A single tryptophan stands out on the target, an Asp23/Gls24 family envelope stress response protein from Bacteria candidate phyla. It sits in a helix, at a site that also spans loops and strands. The binder is an 87-residue minibinder. All structures and binding outcomes here come from computation, and none has been measured.

Target: MAELKRIAGALGEIFISEKAIAQICAKVISEQEGLRTPKQAREGTGLWSTLAKAVKGNGVEVTKEDAKLIIKLSLFAKYGVQINEAAQKAIKEIKARVKELAALEIDEVLVEITGIVK

Starting binder: NNYTIRMPIGPPAAQKPGRRQEEVVRIPTPPELRHDPEYRRLARKLNRALVRYVVENQRLPADSPEQRRLGDRVEDAADELEDFLNQ

Predicted structure:
Amino acid sequence: MAELKRIAGALGEIFISEKAIAQICAKVISEQEGLRTPKQAREGTGLWSTLAKAVKGNGVEVTKEDAKLIIKLSLFAKYGVQINEAAQKAIKEIKARVKELAALEIDEVLVEITGIVK
Amino acid sequence: NNYTIRMPIGPPAAQKPGRRQEEVVRIPTPPELRHDPEYRRLARKLNRALVRYVVENQRLPADSPEQRRLGDRVEDAADELEDFLNQ
């Protein structure tokens, strides 16, 4: 797993990995009422459950390009949810929690809607 | 702190309106069906419905009759593809 940040402190160095950031993002998404991670979508039925099994990394891809931290989310939306509003709320929470837990600023978040679930 | 909502299939249309779609289907495709004409037709139909749903969702009230009809079209296309895959 690629290293995103090295933190030096009284106890030594701590490495923040892409996997750790992806886990934070997925947790935030799982807590949103209008959005589903691929892992959550797999618990449903039908085509979307099947397609969700093929999504890698529980729908979160973390990359660092030219010192910018970029997050790509591949999510499912619940039928009837206002997707822009749900995504904006999730992004705001992701940025806050990643800053709180890892002291990292996210430069860009890309959201892809993979399917619509009930 | 900007974000972009992308469609699951095809390039981001909002950024490059003149760019043609380079990939018709991004739904995970079993290798044996990659060139199957019926699979490709059904997957494109589902993709168009989903794109339309997501694009209109950005401007329509979530519980509007139009948004509901678009959601029904996504479900119908998804059911059709699922039926094909279960044969």
């Amino acid at each position: 797993m690629a290293e995103l940040k090295r933190i030096a402190g009284a106890l030594g160095e701590i490495f923040i990995s892409e996997k750790a950031i992806a886990q934070i993002c997925a947790k935030v998404i799982s807590e949103q009422e209008g959005l589903r991670t691929p892992k959550q979508a797999r618990e449903g039925t039908g085509l979307w459950s099947t397609l969700a099994k093929a999504v890698k990394g529980n729908g979160v891809e973390v990359t660092k390009e030219d010192a910018k931290l970029i997050i790509k989310l591949s999510l499912f939306a619940k039928y009837g949810v206002q997707i822009n509003e749900a995504a904006q709320k999730a992004i705001k929470e992701i940025k806050a929690r990643v800053k709180e837990l890892a002291a990292l600023e996210i430069d860009e978040v890309l959201v892809e809607i993979t399917g619509i679930v009930k | 702190n900007n974000y972009t909502i992308r469609m699951p299939i095809g390039p981001p249309a909002a950024q490059k309106p003149g760019r043609r779609q380079e990939e018709v289907v991004r739904i995970p495709t079993p290798p044996e069906l990659r060139h199957d004409p019926e699979y490709r037709r059904l997957a494109r139909k589902l993709n168009r419905a989903l794109v339309r749903y997501v694009v209109e969702n950005q401007r329509l009230p979530a519980d509007s009759p139009e948004q509901r009809r678009l959601g029904d079209r996504v479900e119908d296309a998804a059911d059709e593809l699922e039926d094909f895959l279960n044969q």

At the start, the binder's first helix lies against the target's W48, Y79, I83 and I116, its second helix meets L47, and its N-terminal loop bonds to the backbone of V111. Each trial alters the incumbent, the best design so far, and its changes are kept only if it takes that place.

## Trial 1

What follows from the binder loop changes N2->H and R19->K?

Prediction: A gain, giving a new incumbent. N2 only grazed the target's K95, E108 and V109, and neither new residue holds a contact. Binder A62 adds contact with the target's V81 and a backbone hydrogen bond to Q82, but the link to these changes is unclear.

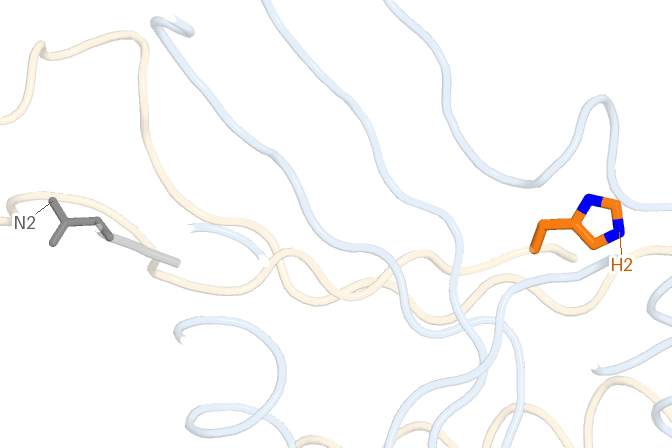
N2->H, with no target residue near enough to draw; close-ups show old side chains in gray, new ones in orange and target residues in blue. The close-ups each come from a single predicted structure, whose polar contacts are dashed; the text follows the consensus of the predictions, so the two can differ.

## Trial 2

How does the binder fare with M7->I in a loop and E82->D in the second helix?

Prediction: It is a poorer predicted binder. I7 gains backbone bonding to the target's V111, and D82 still meets G46 and L47. However, the binder repositions, and its L50 and V54 lose the target's G115, I116 and I113, possibly costing hydrophobic burial.

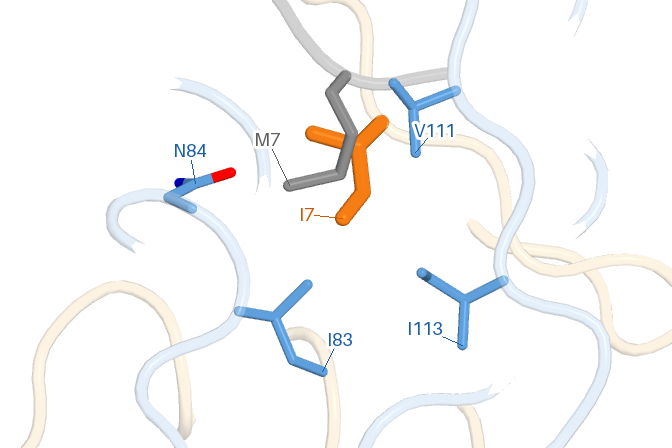
M7->I beside the target's I83, N84, V111 and I113.

## Trial 3

What about Q58->N in the first helix and G71->I in the second?

Prediction: The pair weakens binding. N58 still meets the target's N84. I71 rests against the target's Y79, which glycine only brushed, while binder Y53 loses that ring. The branched isoleucine may crowd it out.

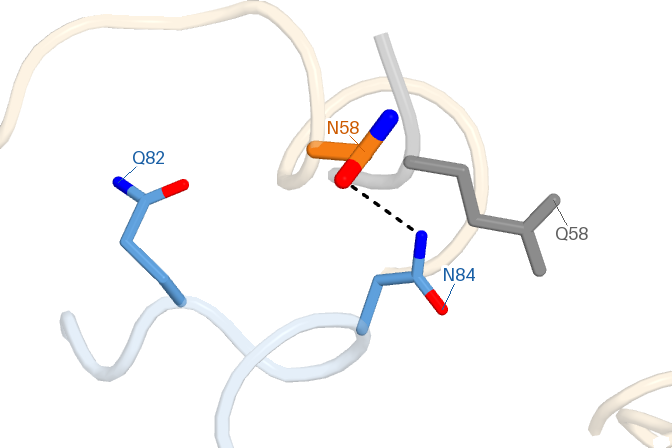
Q58->N with the target's Q82 and N84.

## Trial 4

Do P8->R in a loop and E75->L in the second helix help?

Prediction: Together they are deleterious. R8 reaches the target's L110, where proline had no lasting contact, and L75 meets Y79 as glutamate did. Binder A62 loses side-by-side contact with the target's Q82, but the contacts offer no clear cause.

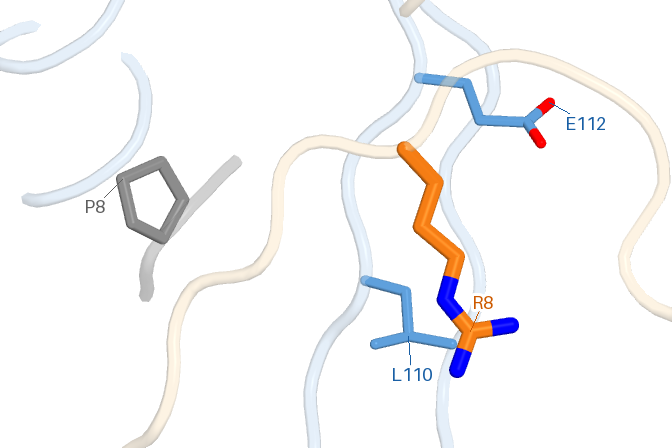
P8->R near the target's L110 and E112.

## Trial 5

What happens with P61->S and A62->I, in the loop between the helices?

Prediction: A loss. S61 gives up proline's faint touch on the target's Q82. I62 keeps G80 and V81 but loses Q82, backbone hydrogen bond included. A bulkier, more flexible loop may fit less closely, despite a new salt bridge from binder R26 to the target's E112.

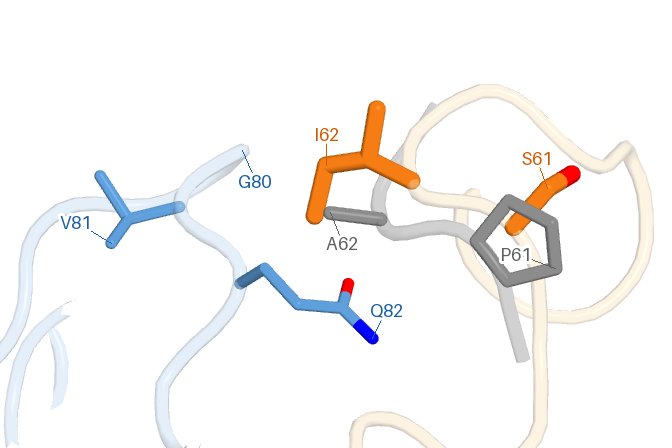
A62->I and P61->S by the target's G80, V81 and Q82.

## Trial 6

How do I9->M in a loop and Y53->F in the first helix affect the complex?

Prediction: They strongly destabilize it. M9 gains contact with the target's K95. F53 keeps Y79 and I116 and adds I83, but has no hydroxyl to bond to the backbone of G80. Binder A62 also loses its bond to the target's Q82. The missing hydroxyl is a plausible cause, though it is not tested alone.

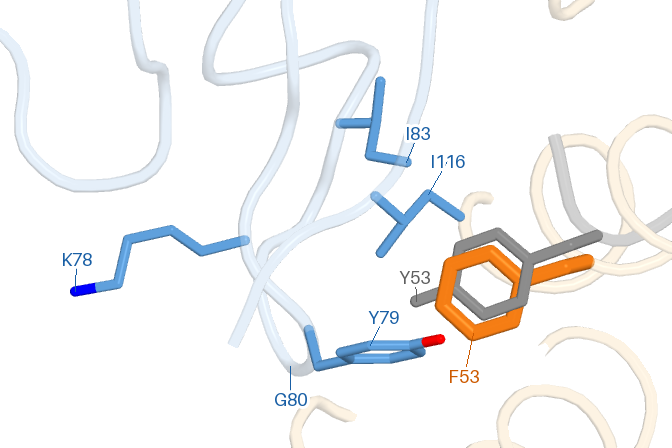
Y53->F among the target's K78, Y79, G80, I83 and I116.

## Trial 7

What comes of the loop changes R26->F and A62->L?

Prediction: A large loss. F26 only skims the target's I113 and T114, where arginine had no lasting contact. L62 keeps V81 and Q82 but loses G80 and the hydrogen bond to Q82. Both larger residues tried at 62 lose that bond, suggesting limited room.

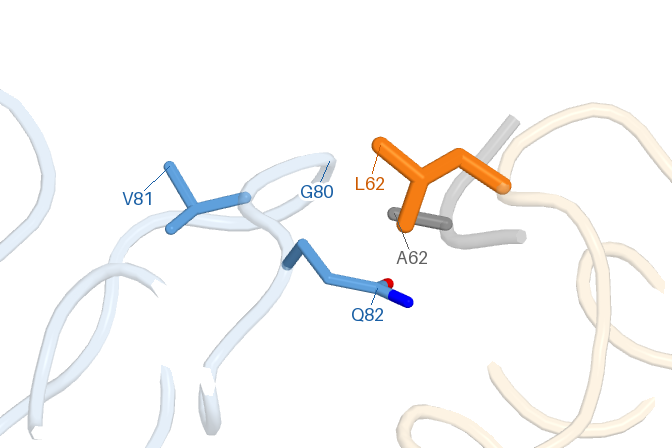
A62->L against the target's G80, V81 and Q82.

## Trial 8

Is the binder improved by P61->E in a loop and A78->V in the second helix?

Prediction: It is a poorer binder. V78 settles against the target's L47 and W48, which alanine scarcely reached, while E61 holds no contact. The binder shifts, and its A62 loses the target's G80, V81 and the bond to Q82. One patch may gain at another's expense.

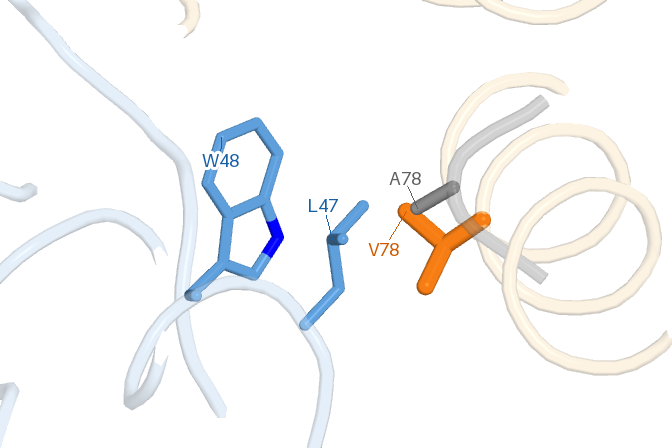
A78->V facing the target's L47 and W48.

## Trial 9

What do I27->R in a loop and Y53->Q in the first helix do?

Prediction: They greatly weaken binding, and the binder cannot be placed reliably, so its new contacts are unknown. I27 lay against the target's L51, while Y53 met Y79 and I116 and bonded to G80. Polar, flexible replacements probably suit these hydrophobic surfaces poorly.

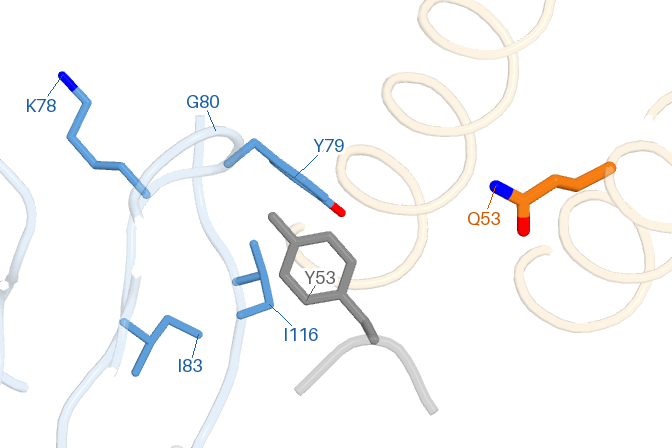
Y53->Q, laid onto the earlier pose, with the target's K78, Y79, G80, I83 and I116.

## Trial 10

What results from E23->F in the binder's strand and G71->A in the second helix?

Prediction: A large gain, and this design becomes the incumbent. E23 had no lasting contact, whereas F23 lies against the target's N84 and V111. A71 firms up glycine's faint contact with the target's Y79. The binder repositions: its P8 and G10 backbones bond to the target's N84 and its I9 meets A87, although its V54 loses I113. The ring may bury hydrophobic surface, and a methyl may fit beside Y79 better than isoleucine did, but the two contributions cannot be separated.

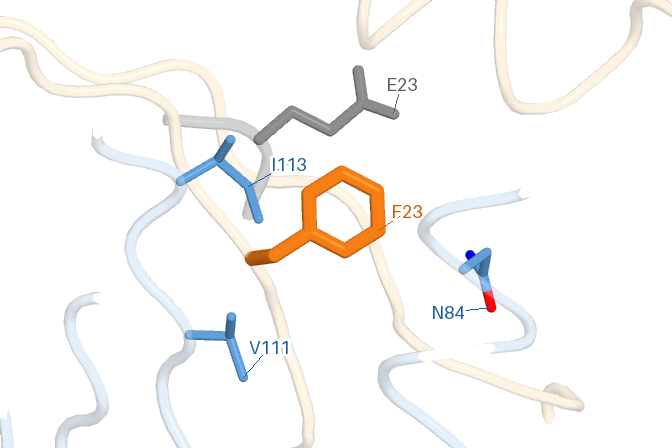
E23->F with the target's N84, V111 and I113.

## Trial 11

How does the design respond to R26->K in a loop and E75->D in the second helix?

Prediction: The pair is neutral, so the incumbent stays. K26 keeps arginine's contact with the target's E112 and backbone bonding to I113, without the nearby like charge of K72. D75 stays against the target's Y79 and adds a hydrogen bond to it. Both changes preserve charge, which may explain the tolerance.

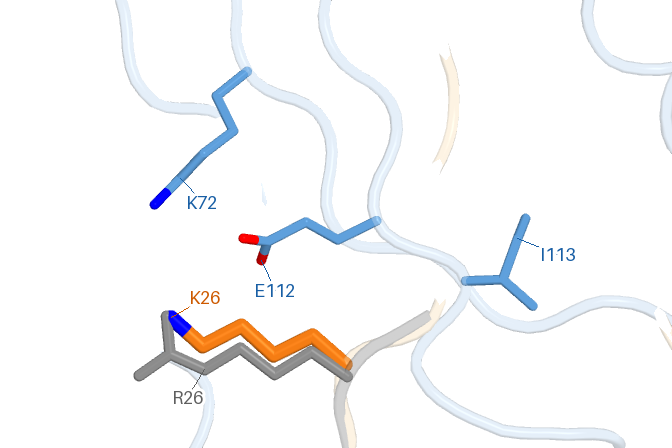
R26->K near the target's K72, E112 and I113.

## Trial 12

What if the second helix takes both E75->D and E82->D?

Prediction: Neutral, and neither is kept. D75 trades the target's Y79 for a salt bridge with K118, while D82 keeps L47 but loses G46. Shorter acids appear acceptable here, so E82->D need not have caused the loss in trial 2.

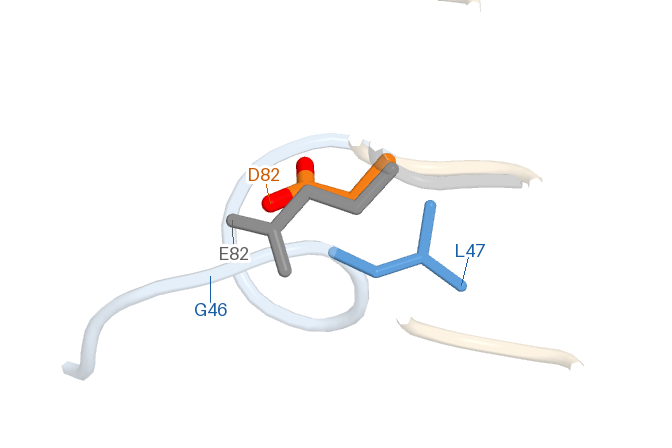
E82->D beside the target's G46 and L47.

## Trial 13

What is the effect of G10->F and P11->L in the N-terminal loop?

Prediction: They are strongly deleterious. G10 bonded through its backbone to the target's N84, and P11 brushed Q88. Neither replacement holds a contact, and binder P8 and I9 lose the target's N84, A87 and I91. Glycine and proline may allow a loop shape that bulky residues disfavor.

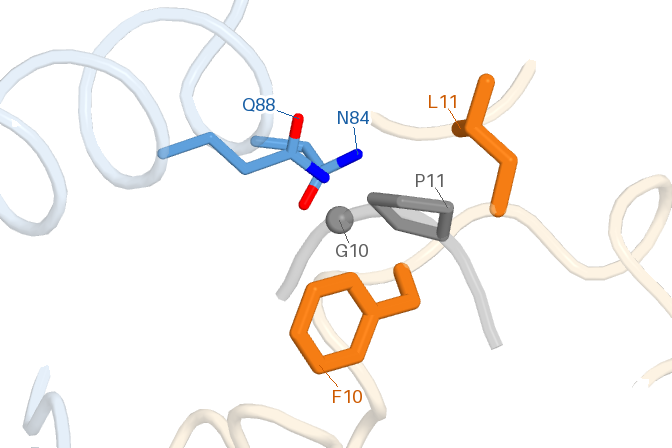
G10->F and P11->L with the target's N84 and Q88.

## Trial 14

How do G18->D in a loop and E22->D in the strand fare?

Prediction: They destabilize the complex. G18 lay close to the target's K68, D107 and E108, and E22 paired its backbone with V109 and V111. Neither aspartate holds a contact, and binder P8 and G10 lose their bonds to the target's N84. Aspartate favors strands poorly, and at 18 it may be repelled by the target's acids.

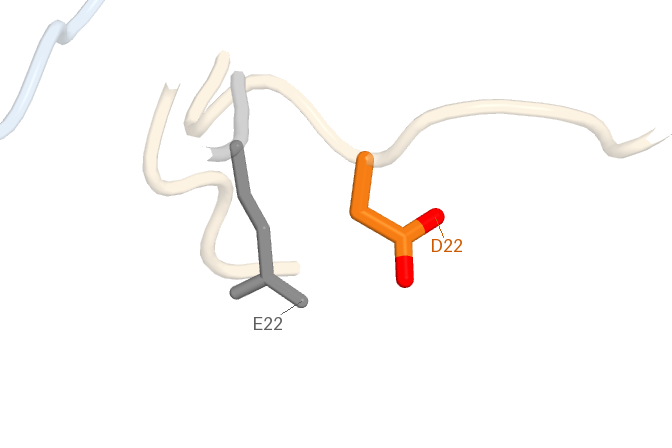
E22->D, with no target residue within drawing range.

## Trial 15

Where do I9->V in the loop and E75->K in the second helix lead?

Prediction: To a much poorer binder. I9 nestled among the target's A87, Q88, I91 and V111, but V9 holds none of them, and the neighboring bonds to N84 disappear. K75 still meets the target's Y79. Valine may be too short to anchor the loop, though the charge reversal could also matter.

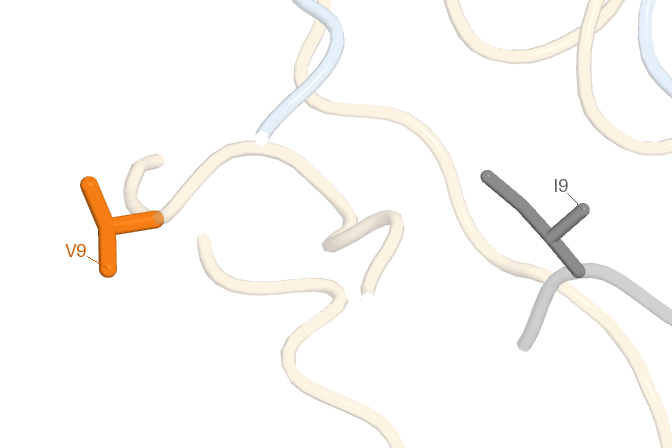
I9->V, with no target residue near enough to show.

## Trial 16

What happens with E22->A in the strand and R26->H in the following loop?

Prediction: Binding weakens. A22 retains backbone pairing with the target's V109 and V111, and H26 retains E112 and the bonding to I113. The contacts leave this unexplained, though losing a positive charge beside E112 might contribute.

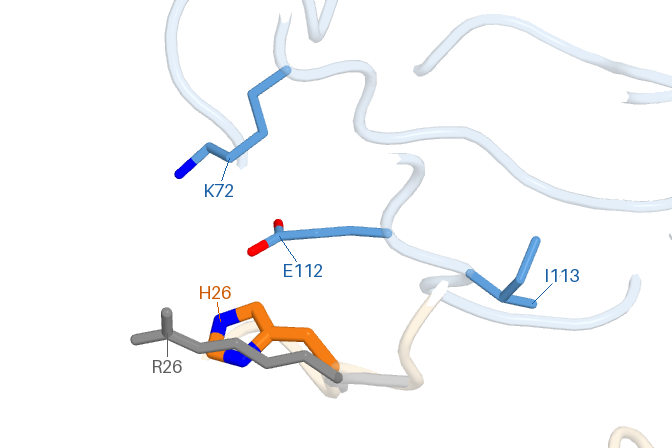
R26->H by the target's K72, E112 and I113.

## Trial 17

Do T29->V in a loop and Q67->M in the second helix make a difference?

Prediction: They are neutral and are not carried forward. V29 grazes the target's A54 as threonine did, and position 67 stays out of steady contact. Binder A62 gains a bond to the target's Q82 while binder Q58 loses one to N84, perhaps an even trade.

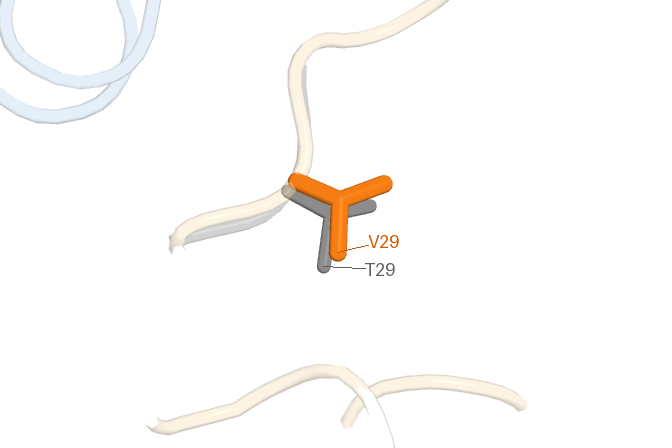
T29->V, with no target residue close enough to appear.

## Trial 18

What do K19->L in a loop and L81->Y in the second helix bring?

Prediction: A loss. L19 gives up lysine's salt bridge with the target's D107 and meets I91 instead, while Y81 keeps leucine's contact with L47. The binder moves, and its I9 slides from the target's A87 and Q88 toward I83, N84 and I113. The salt bridge may have helped hold the loop.

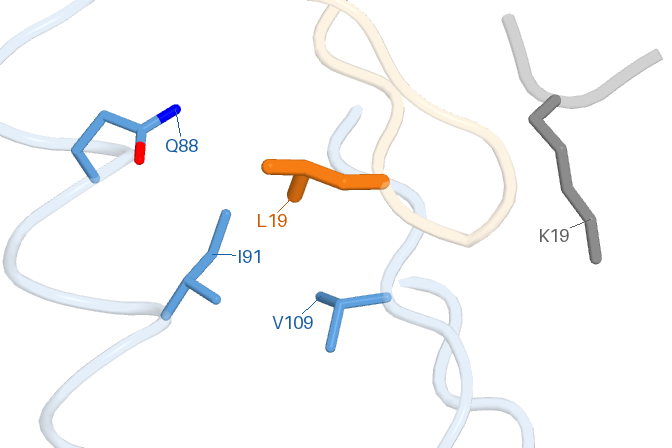
K19->L with the target's Q88, I91 and V109.

## Trial 19

How does the binder do with the loop changes K19->H and R26->M?

Prediction: The pair is deleterious. H19 touches the target's D107 without a salt bridge, and M26 keeps backbone bonding to I113 but loses E112. Both remove a positive charge beside a target acid, a likely cost.

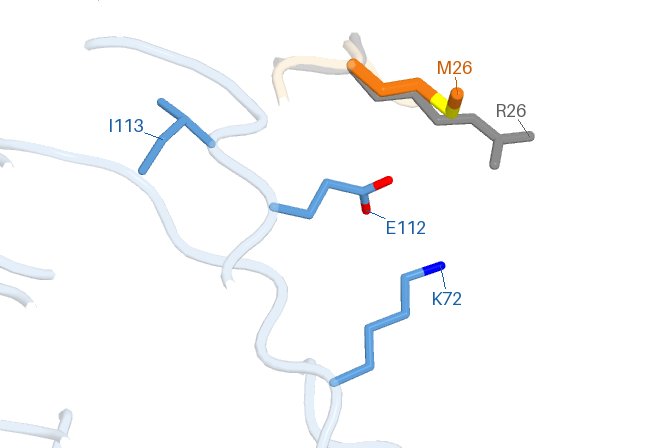
R26->M near the target's K72, E112 and I113.

## What the target wants

The best design comes from trial 10 and carries N2->H, R19->K, E23->F and G71->A. It is a much better predicted binder than the start, with a confidently modelled interface.

Final binder: NHYTIRMPIGPPAAQKPGKRQEFVVRIPTPPELRHDPEYRRLARKLNRALVRYVVENQRLPADSPEQRRLADRVEDAADELEDFLNQ

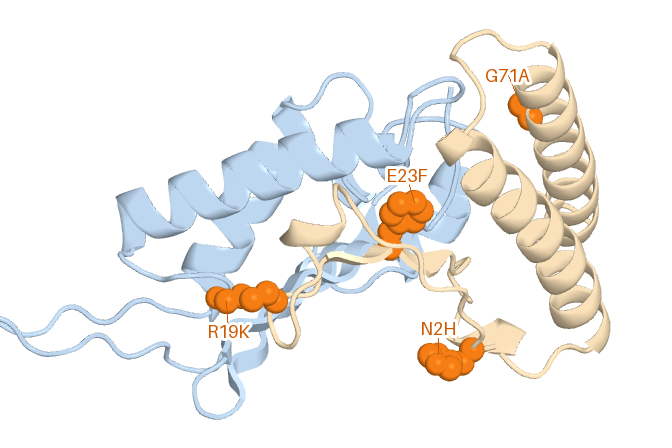
The final complex, with the target in pale blue, the binder in pale orange and side chains that differ from the start as orange spheres.

Changes came in pairs, so preferences at single positions are inferences. The predictions favor a binder whose backbone, from R20 to R26, pairs with the target's V109, V111 and I113, with an aromatic F23 against V111 and N84. They favor positive residues at binder positions 19 and 26, facing the target's D107 and E112, and a loop that keeps G10 for bonding to N84 and I9 for covering A87 and I91.

On the helical side, they favor binder Y53, with its ring against the target's Y79 and I116 and its hydroxyl at G80. Small residues suit binder positions 62 and 71, and an acid of either length suits 75 and 82. The binder's L46 and L81 provide hydrophobic cover for the target's W48 and L47.

The predictions disfavor replacing binder Y53, shortening I9, adding bulk at 10, 11 or 62, placing aspartate at 18 and 22, and removing the charges at 19 and 26.